Target: 25S rRNA (uridine-N(3))-methyltransferase BMT5-like domain-containing protein, from Pentapetalae (possibly one domain of the full protein)

Target sequence: MEAKRIKHYSNFHCTLLVGEGDFSFAACLARTFGSAANMVATSLDSRATLRVNYATSAIDNLETIEGLGGTVLHEVDAHTMSEHPILKHKSFDRIVYNFPHAGFSGPEATLDQIELHRDLVRGFLKNAKKMVTVDGEIHVTHKKAHPYSRWEIKELAEEQGLFLVEEVPFYMWDYEGYVNRRGSGFKCHGTFPVGEASTYKFTKNDHGMNCANALPNLSLADRVESV

Starting binder, the first reference: MYTVNSDVEQRKEGDEFVAKVLVIVYDDDDPEVEVEGVDEEIYEELEEEIEKTVKIVIKSFFGEREVEYESEPFLEDGKIFINLKARPLKQ

Here is the predicted structure of the unmutated complex.
């Protein structure tokens, strides 16, 4: 198997994708690698709900992922995913949540709405910490401007005992075919939050204490959850 | 006086990025509330912020690539929009 990479991701990584909207990010990675054998892509929505919220484009993305050997799990809640029957025995080199969003209960900038978003991210980080490999990374991609700056992503990770390794700019051009669409509250064509965004990379171990020599993991099928 | 953010409905047309950008306006004195019913006075006050929004959107999509773009800001139904087209310059 030849190594293939796009930015921070490789076909050699066992990768969990969380909170996929229309699954276009997972499909982008799968097409780039020519395989999704090491990939688990998840969202909270059922397959039927995806058709309602994102029309046929989400279904096409799911077929791409599954056709390339990927695992798609529906109705996976980020707050409890570490206890999911299929996931609880797996570990991942990359756990990725792009543009997390708790859904609307009110306007984006209100304190109550922001706390819903913060609770989602907190739950994700808590669960991801249990599921990431010792040398693996947890990635959150998030907008930086008001009101998104008030979510305080780095502080939420610190609360969970995670360490920031790197904060890198996020650019849509890097990911062909990725469309981070919102659900039924927006039109189904190419809608996403845009503005300055970063991918925040976290680890469960303090890198300052170790000269890490990470070896690539070759297959998700070779991993047996051992914790 | 005002803080702005953006939201985008996009359509990629071959090599061209095509977007309708919503400029979301917040009053610094009441930052939990989006300003509703933006009028011509507020719109004119925000011309510099609108130009900055275009550059931020371009950079958030294309990164550091040199880009050729056209933008057409307008006020409609109390909201600020920008029609934006962009593509990378030949390398």
């Amino acid at each position: 198997m030849e190594a293939k990479r796009i930015k921070h991701y490789s076909n050699f990584h066992c990768t969990l994708l969380v909170g996929e909207g229309d699954f276009s990010f997972a499909a982008c990675l799968a097409r780039t690698f020519g395989s999704a054998a090491n990939m688990v892509a998840t969202s909270l929505d059922s397959r039927a709900t995806l058709r309602v919220n994102y029309a046929t484009s989400a279904i096409d993305n799911l077929e791409t992922i599954e056709g390339l050997g990927g695992t798609v799990l529906h109705e996976v809640d980020a707050h409890t995913m570490s206890e999911h029957p299929i996931l609880k025995h797996k570990s991942f080199d990359r756990i990725v949540y792009n543009f997390p969003h708790a859904g609307f209960s009110g306007p984006e900038a209100t304190l109550d709405q922001i706390e819903l978003h913060r609770d989602l991210v907190r739950g994700f980080l808590k669960n991801a910490k249990k599921m990431v490999t010792v040398d693996g990374e947890i990635h959150v991609t998030h907008k930086k401007a008001h009101p998104y700056s008030r979510w305080e992503i780095k502080e939420l990770a610190e609360e969970q005992g995670l360490f920031l390794v790197e904060e890198v700019p996020f650019y849509m051009w890097d990911y062909e075919g990725y469309v981070n669409r919102r659900g039924s509250g927006f039109k189904c064509h190419g809608t996403f939050p845009v503005g300055e965004a970063s991918t925040y990379k976290f680890t469960k171990n303090d890198h300052g204490m170790n000269c890490a020599n990470a070896l690539p993991n070759l297959s998700l099928a070779d991993r047996v959850e051992s914790v | 006086m005002y803080t702005v953010n953006s939201d985008v409905e996009q359509r990629k047309e071959g090599d061209e990025f095509v977007a309708k950008v919503l400029v979301i306006v917040y009053d610094d004195d009441d930052p939990e509330v989006e300003v509703e019913g933006v009028d011509e006075e507020i719109y004119e006050e925000l011309e510099e912020e609108i130009e900055k929004t275009v550059k931020i959107v371009i950079k958030s999509f294309f990164g550091e690539r040199e880009v050729e773009y056209e933008s057409e800001p307008f006020l409609e139904d109390g909201k600020i929009f920008i029609n934006l087209k962009a593509r990378p310059l030949k390398q």

Nothing here was tested at the bench: the structures, the contacts and every effect on binding are a model's predictions.

## p.Phe61Tyr/p.Arg87Lys

The first mutant changed two binder positions. Phe61, in helix 1, packed against target Met172 and Trp173, and its backbone hydrogen-bonded with the backbone of Trp173. Arg87, in strand 4, had no steady contact with the target.

The predicted effect was positive, and this mutant became the reference. Tyr61 kept all of the phenylalanine's contacts and also reached target Val179, while Lys87 remained without a steady contact. The likely reason is that tyrosine keeps the aromatic ring and adds a polar hydroxyl, which suits a site of mixed character, though the two mutations were not separated.

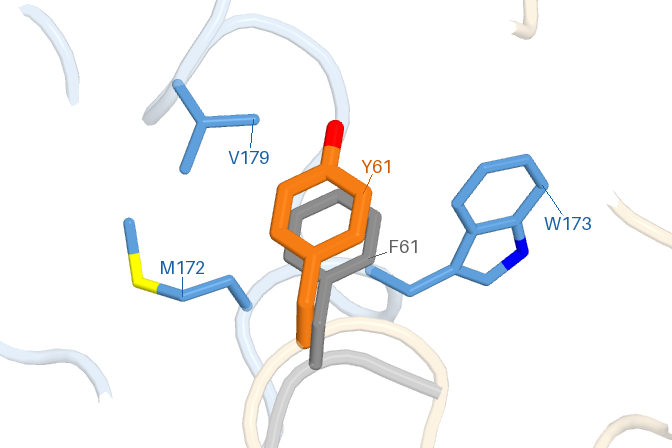
Close-up of p.Phe61Tyr, with the old side chain in gray, the new one in orange and target residues Met172, Trp173 and Val179 in blue. Only one of the repeated predictions is pictured each time, with dashes for its possible hydrogen bonds; the text counts only contacts that most of the models share.

## p.Ser6Lys/p.Lys59Glu/p.Tyr61Asp

This mutant altered strand 1 and helix 1 of the binder. The backbone of Ser6 hydrogen-bonded to target Lys143, and Lys59 only grazed target Tyr171. Tyr61 packed against target Met172, Trp173 and Val179 and kept its backbone bond with Trp173.

The combination was predicted to be very harmful, and the reference stayed as it was. The model found no reliable placement for the mutant, so its new contacts cannot be described. One plausible cause is Asp61, which would set a small, charged group among largely hydrophobic target residues in place of an aromatic ring.

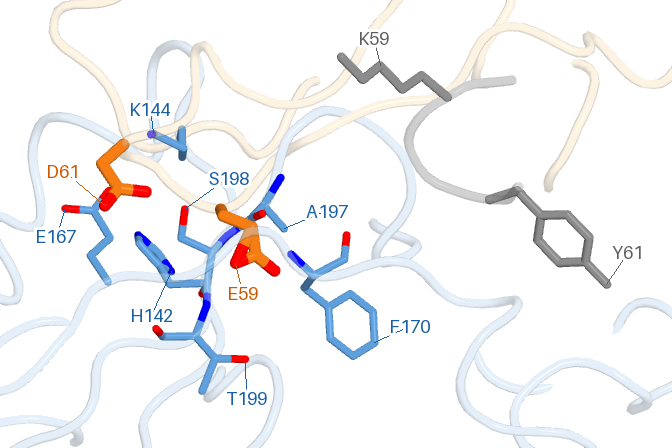
Close-up of p.Tyr61Asp and p.Lys59Glu, laid onto the earlier design's pose, with target residues His142, Lys144, Glu167, Phe170, Ala197, Ser198 and Thr199.

## p.Tyr61Phe/p.Pro88Tyr

Here position 61 went back to phenylalanine, removing the hydroxyl from the residue that packed against target Met172, Trp173 and Val179. In strand 4, Pro88, which also lay against target Trp173, became tyrosine.

The mutant was expected to hurt binding badly, and the reference was retained. Phe61 still met Met172 and Trp173 but lost Val179, and Tyr88 still packed against Trp173. Elsewhere, binder Glu32 lost its contact with target Leu111. These losses are modest beside so large a predicted drop, and the contacts do not fully explain it.

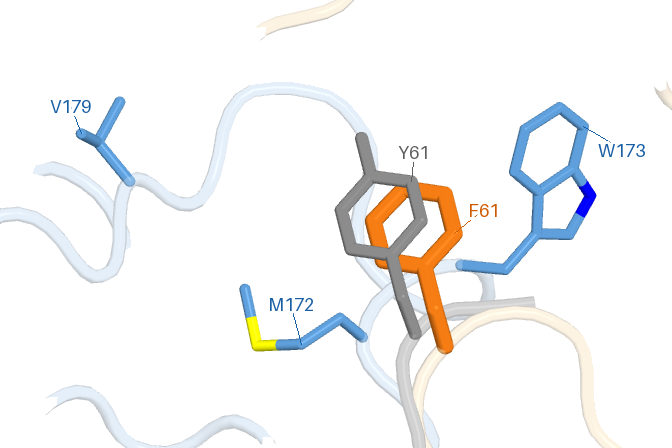
Close-up of p.Tyr61Phe, with target residues Met172, Trp173 and Val179.

## p.Val8Tyr/p.Ile56Tyr/p.Ser60Trp

Three binder residues were replaced with large aromatic ones. Val8, in strand 1, packed against target Phe192 and Val194. Ile56, in helix 1, rested on target Gly195 and Glu196. Ser60, one turn further along that helix, shared a backbone hydrogen bond with target Met172, while its side chain hydrogen-bonded to the backbone of Gly195 and packed against that glycine.

The predicted effect was strongly negative, and the reference did not change. No dependable placement emerged for the mutant. The added bulk was probably too much for surfaces that had been met by smaller side chains, although the trial cannot say which of the three mattered most.

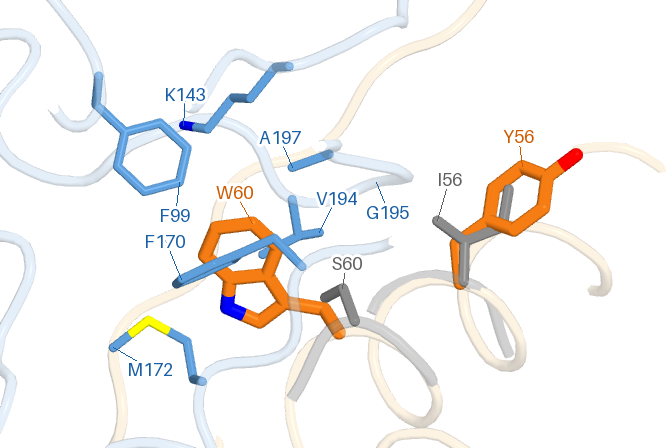
Close-up of p.Ser60Trp and p.Ile56Tyr, with target residues Phe99, Lys143, Phe170, Met172, Val194, Gly195 and Ala197.

## p.Gln10Asn/p.Asp15Met/p.Gly63Leu

Gln10, in strand 1 of the binder, packed against target Phe192. The other two positions lay in loops and made only marginal contact: Asp15 with target Trp173, and Gly63 with target Tyr171.

This mutant, too, was predicted to be far worse than the reference, which was kept. Its placement was too uncertain to read contacts from. Glycine gives a loop unusual freedom, so leucine at position 63 may have disturbed the backbone there, but the other two mutations cannot be excluded.

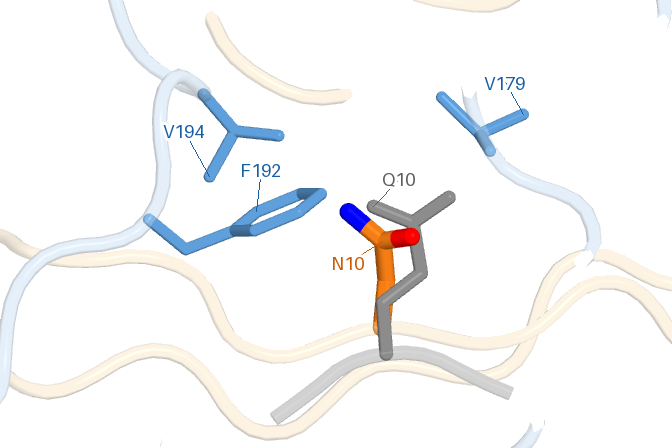
Close-up of p.Gln10Asn, laid onto the earlier design's pose, with target residues Val179, Phe192 and Val194.

## p.Glu32Gln/p.Gly63Leu

Leucine was tried again at binder Gly63, which touched target Tyr171 only lightly. It was joined by a change at Glu32, a loop residue lying against target Ala109, Thr110 and Leu111. Glutamine is close to glutamate in size but carries no charge.

A large loss was predicted, and the reference remained in place. Again the model could not position the mutant with confidence. Gly63Leu was common to this mutant and the previous one, which fits the idea that the loop needs glycine, yet loss of the charge at position 32 could also have contributed.

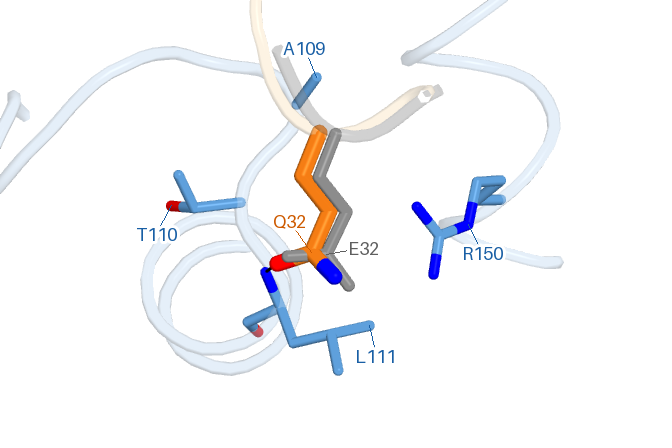
Close-up of p.Glu32Gln, with target residues Ala109, Thr110, Leu111 and Arg150.

## p.Asp7Thr/p.Ser60Leu/p.Phe62Tyr

Asp7, in strand 1 of the binder, packed against target Thr191. Ser60 had its backbone bond with target Met172 and its side-chain hydrogen bond to the backbone of Gly195. Phe62, near the end of helix 1, packed against target Trp173.

The mutant was predicted to be much more harmful than helpful, so the reference carried on. With no trustworthy placement, the fate of each contact is unknown. Leucine is bulkier than serine and cannot form a side-chain hydrogen bond, a likely handicap beside Gly195.

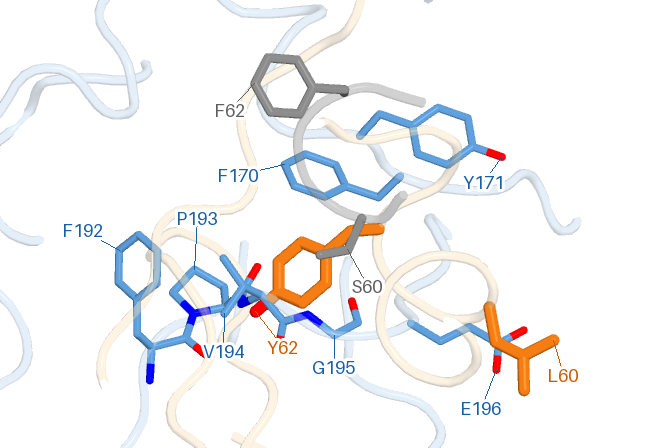
Close-up of p.Ser60Leu and p.Phe62Tyr, laid onto the earlier design's pose, with target residues Phe170, Tyr171, Phe192, Pro193, Val194, Gly195 and Glu196.

## p.Val8Ile/p.Arg65Leu

Val8 of the binder packed against target Phe192 and Val194, and isoleucine enlarges it only slightly. Arg65, in the loop after helix 1, lay against target Trp173; leucine removes its positive charge.

Even so, binding was expected to suffer greatly, and the reference was unchanged. The model gave no firm placement. Isoleucine's extra bulk may have crowded the strand against the target, but the loss of arginine was not tested separately.

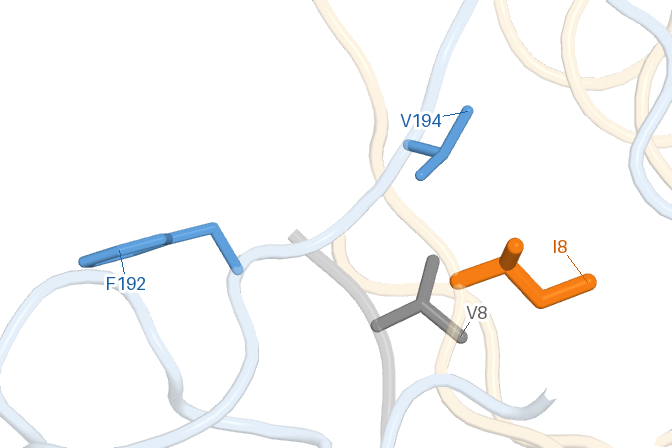
Close-up of p.Val8Ile, with target residues Phe192 and Val194.

## p.Lys12Trp/p.Arg65Met

Lys12, in strand 1 of the binder, made slight contact with target Val179 and Asn180. Arg65 again packed against target Trp173, and this time it became methionine, which is flexible but uncharged.

The predicted effect was negative, though not among the largest losses, and the reference was kept. Trp12 and Met65 both packed against target Trp173, and binder Lys59 gained a contact with target Tyr171. In exchange, binder Tyr61 and Pro88 lost their contacts with Trp173. The bulky new tryptophan may have displaced them, so that one contact was bought at the cost of others.

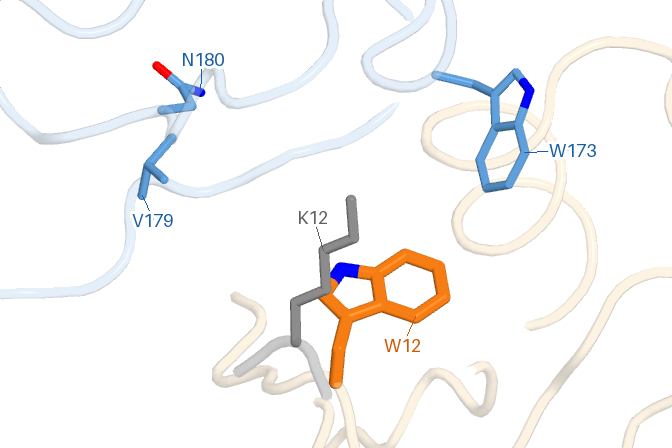
Close-up of p.Lys12Trp, with target residues Trp173, Val179 and Asn180.

## p.Lys12Asn/p.Arg65Lys

The same two binder positions were changed more conservatively in size. Lys12, with its light touch on target Val179 and Asn180, became a shorter, neutral asparagine. Arg65, against target Trp173, became lysine, which preserves the positive charge.

This pairing was predicted to be harmful as well, and the reference stood. Asn12 had no steady contact, Lys65 still packed against Trp173, and binder Tyr61 gained target Phe192. On contacts alone the mutant looks little poorer than the reference, so the decline remains unexplained.

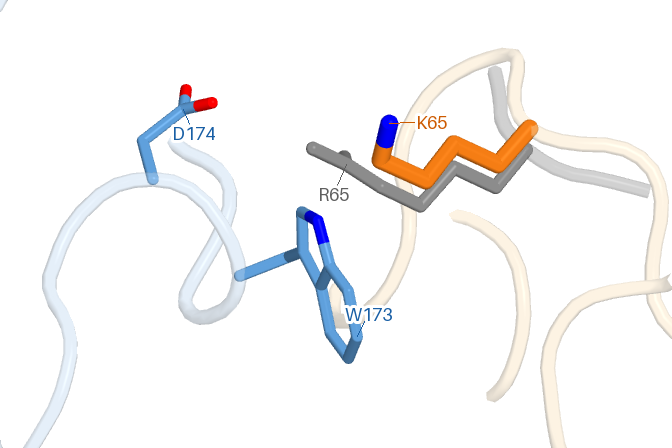
Close-up of p.Arg65Lys, with target residues Trp173 and Asp174.

## p.Val8Ala/p.Gln10Tyr

Both mutations fell in strand 1 of the binder. Val8 packed against target Phe192 and Val194, and alanine shortens it. Gln10 packed against Phe192, and tyrosine replaces its amide with an aromatic ring.

The mutant was predicted to be helpful and became the new reference. Ala8 kept its packing against Val194 and formed a backbone hydrogen bond with the backbone of Phe192, while Tyr10 still packed against Phe192. The smaller alanine may have let the strand sit more comfortably against the target, though Tyr10 could share the credit.

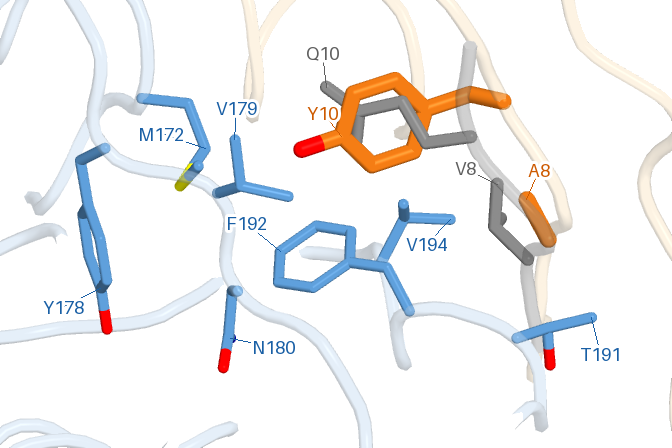
Close-up of p.Gln10Tyr and p.Val8Ala, with target residues Met172, Tyr178, Val179, Asn180, Thr191, Phe192 and Val194.

## p.Tyr10Gln/p.Lys12Ile/p.Phe17Tyr

Position 10 returned to glutamine, giving up a tyrosine that packed against target Phe192. Lys12, in the same strand, had no steady contact in the current reference, nor did Phe17 in strand 2.

Binding was expected to improve, and this mutant took over as the reference. The binder's pose shifted. The side chain of Gln10 hydrogen-bonded to the backbone of Phe192 and packed against Phe192 and Val194. Ile12 brushed Val179, and Tyr17 brushed Val194. Elsewhere, binder Lys59 packed against target Tyr171, and binder Glu64 hydrogen-bonded to that tyrosine. Glutamine's ability to pack and hydrogen-bond at once probably helped, but the shift in pose prevents any single mutation from being credited.

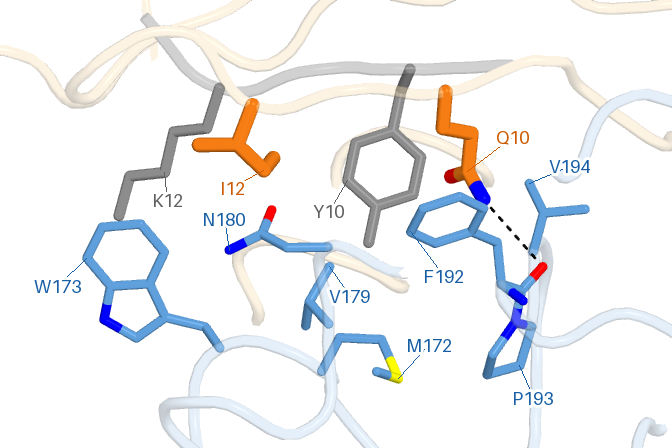
Close-up of p.Tyr10Gln and p.Lys12Ile, with target residues Met172, Trp173, Val179, Asn180, Phe192, Pro193 and Val194.

## p.Val4Ser/p.Ala8Lys/p.Ser60Glu

Val4, in strand 1 of the binder, had no steady contact. Ala8 packed against target Val194. Ser60 held its backbone bond with target Met172 and its side-chain bond to the backbone of Gly195.

The predicted effect was strongly negative, and the reference was not replaced. No reliable placement was obtained. Lysine and glutamate are both larger than the residues they replaced, and both carry a charge, which probably suited neither tight position.

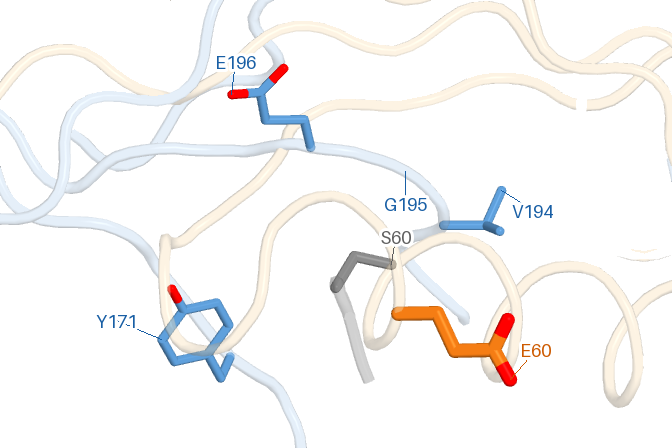
Close-up of p.Ser60Glu, laid onto the earlier design's pose, with target residues Tyr171, Val194, Gly195 and Glu196.

## p.Asn5Met/p.Leu22Thr

Asn5, near the start of strand 1 in the binder, packed against target Ala145, and its side chain hydrogen-bonded to the backbone of His146. Leu22, in strand 2, had no steady contact.

The mutant was predicted to be worse, and the reference was preserved. Met5 packed against target Tyr148 instead, Thr22 touched nothing steadily, and binder Glu64 lost its hydrogen bond to target Tyr171. Methionine cannot replace asparagine's side-chain hydrogen bond, which offers a partial explanation.

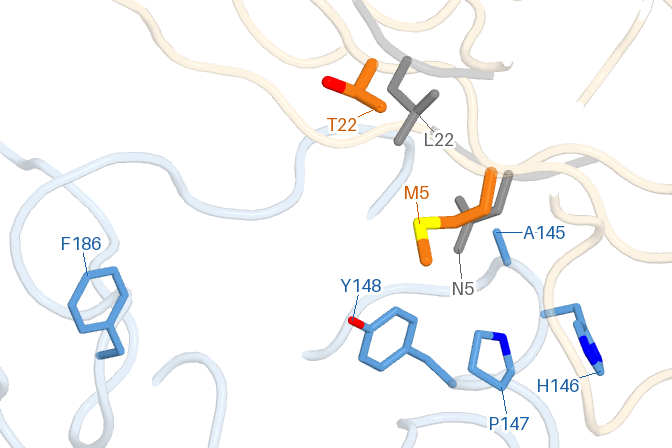
Close-up of p.Asn5Met and p.Leu22Thr, with target residues Ala145, His146, Pro147, Tyr148 and Phe186.

## p.Ala8Val/p.Ile12Lys/p.Ile56Thr

Two strand 1 positions went back to their starting residues: Ala8, which packed against target Val194, and Ile12, which brushed target Val179. In helix 1, Ile56, lying against target Gly195, became the smaller, more polar threonine.

A large loss was predicted, and the reference held. The pose shifted again. Val8 only skimmed target Gly190, Thr191 and Phe192, Lys12 skimmed Trp173, and Thr56 still packed against Gly195. Binder Gln10 lost its hydrogen bond to the backbone of Phe192, and binder Val57 lost its packing against Val194. Valine's greater bulk at position 8 may have unsettled the strand.

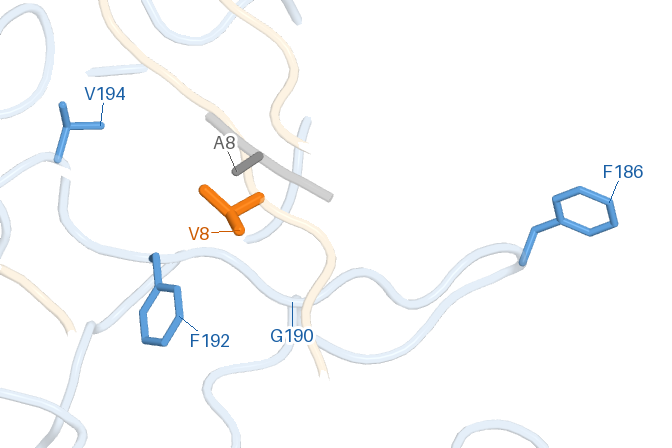
Close-up of p.Ala8Val, with target residues Phe186, Gly190, Phe192 and Val194.

## p.Ala8Val/p.Lys59Ala/p.Phe62Leu

Valine was tried once more at position 8, in place of the alanine that packed against target Val194. In helix 1 of the binder, Lys59 packed against target Tyr171 and Phe62 against target Trp173; both were shortened.

The mutant was predicted to be far worse, and the reference stayed. Val8 barely met target Thr191, and Ala59 kept only a trace of contact with Tyr171. Leu62 still packed against Trp173, without an aromatic ring. Binder Thr3 gained target His146, but Glu64 lost its hydrogen bond to Tyr171. Alanine is probably too short to cover Tyr171 as lysine did.

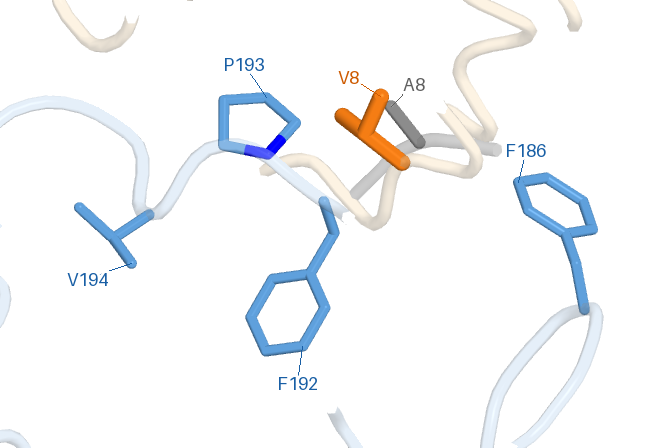
Close-up of p.Ala8Val, with target residues Phe186, Phe192, Pro193 and Val194.

## Final design

The best design overall was p.Tyr10Gln/p.Lys12Ile/p.Phe17Tyr, built on the earlier gains. Relative to the starting binder it carried p.Val8Ala, p.Lys12Ile, p.Phe17Tyr, p.Phe61Tyr and p.Arg87Lys, and it was predicted to be far better.

Final binder sequence: MYTVNSDAEQRIEGDEYVAKVLVIVYDDDDPEVEVEGVDEEIYEELEEEIEKTVKIVIKSYFGEREVEYESEPFLEDGKIFINLKAKPLKQ

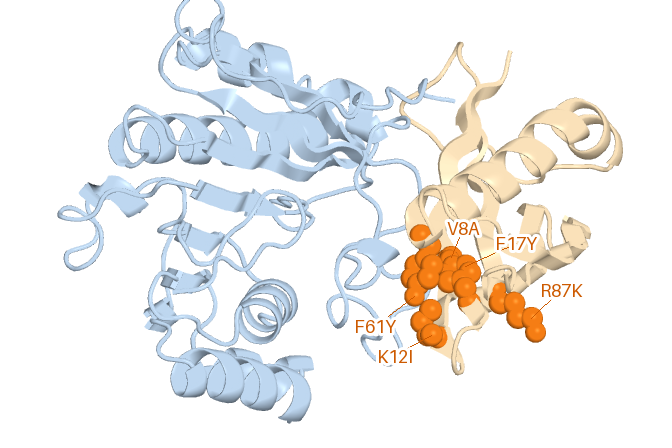
The whole final complex, with the target in pale blue, the binder in pale orange and the side chains that differ from the start shown as orange spheres.

## What this target wants from a binder

The predictions favored a binder whose strand 1 and helix 1 share the work. In strand 1, position 8 should be small: alanine appeared in the gains, while valine, isoleucine, tyrosine and lysine all appeared in mutants predicted to be far worse. Position 10 suited glutamine, which can pack against target Phe192 and hydrogen-bond to its backbone; tyrosine was also tolerated. Position 5 seemed to want asparagine, for its bond to the backbone of His146.

In helix 1, position 61 favored tyrosine against target Met172 and Trp173, and position 62 appeared to favor phenylalanine. Position 60 called for serine, small and able to hydrogen-bond beside Gly195; tryptophan, leucine and glutamate all accompanied large predicted losses. Lysine at 59, isoleucine at 56, glycine at 63 and arginine at 65 were likewise best left alone.

What to avoid is bulk at positions 8 and 60, and charge at position 61. Most of these lessons come from mutations made together, so they are leanings rather than proofs. Binder Tyr26, Pro31 and Val57 also met the target in the final model but were never varied, so their importance remains open.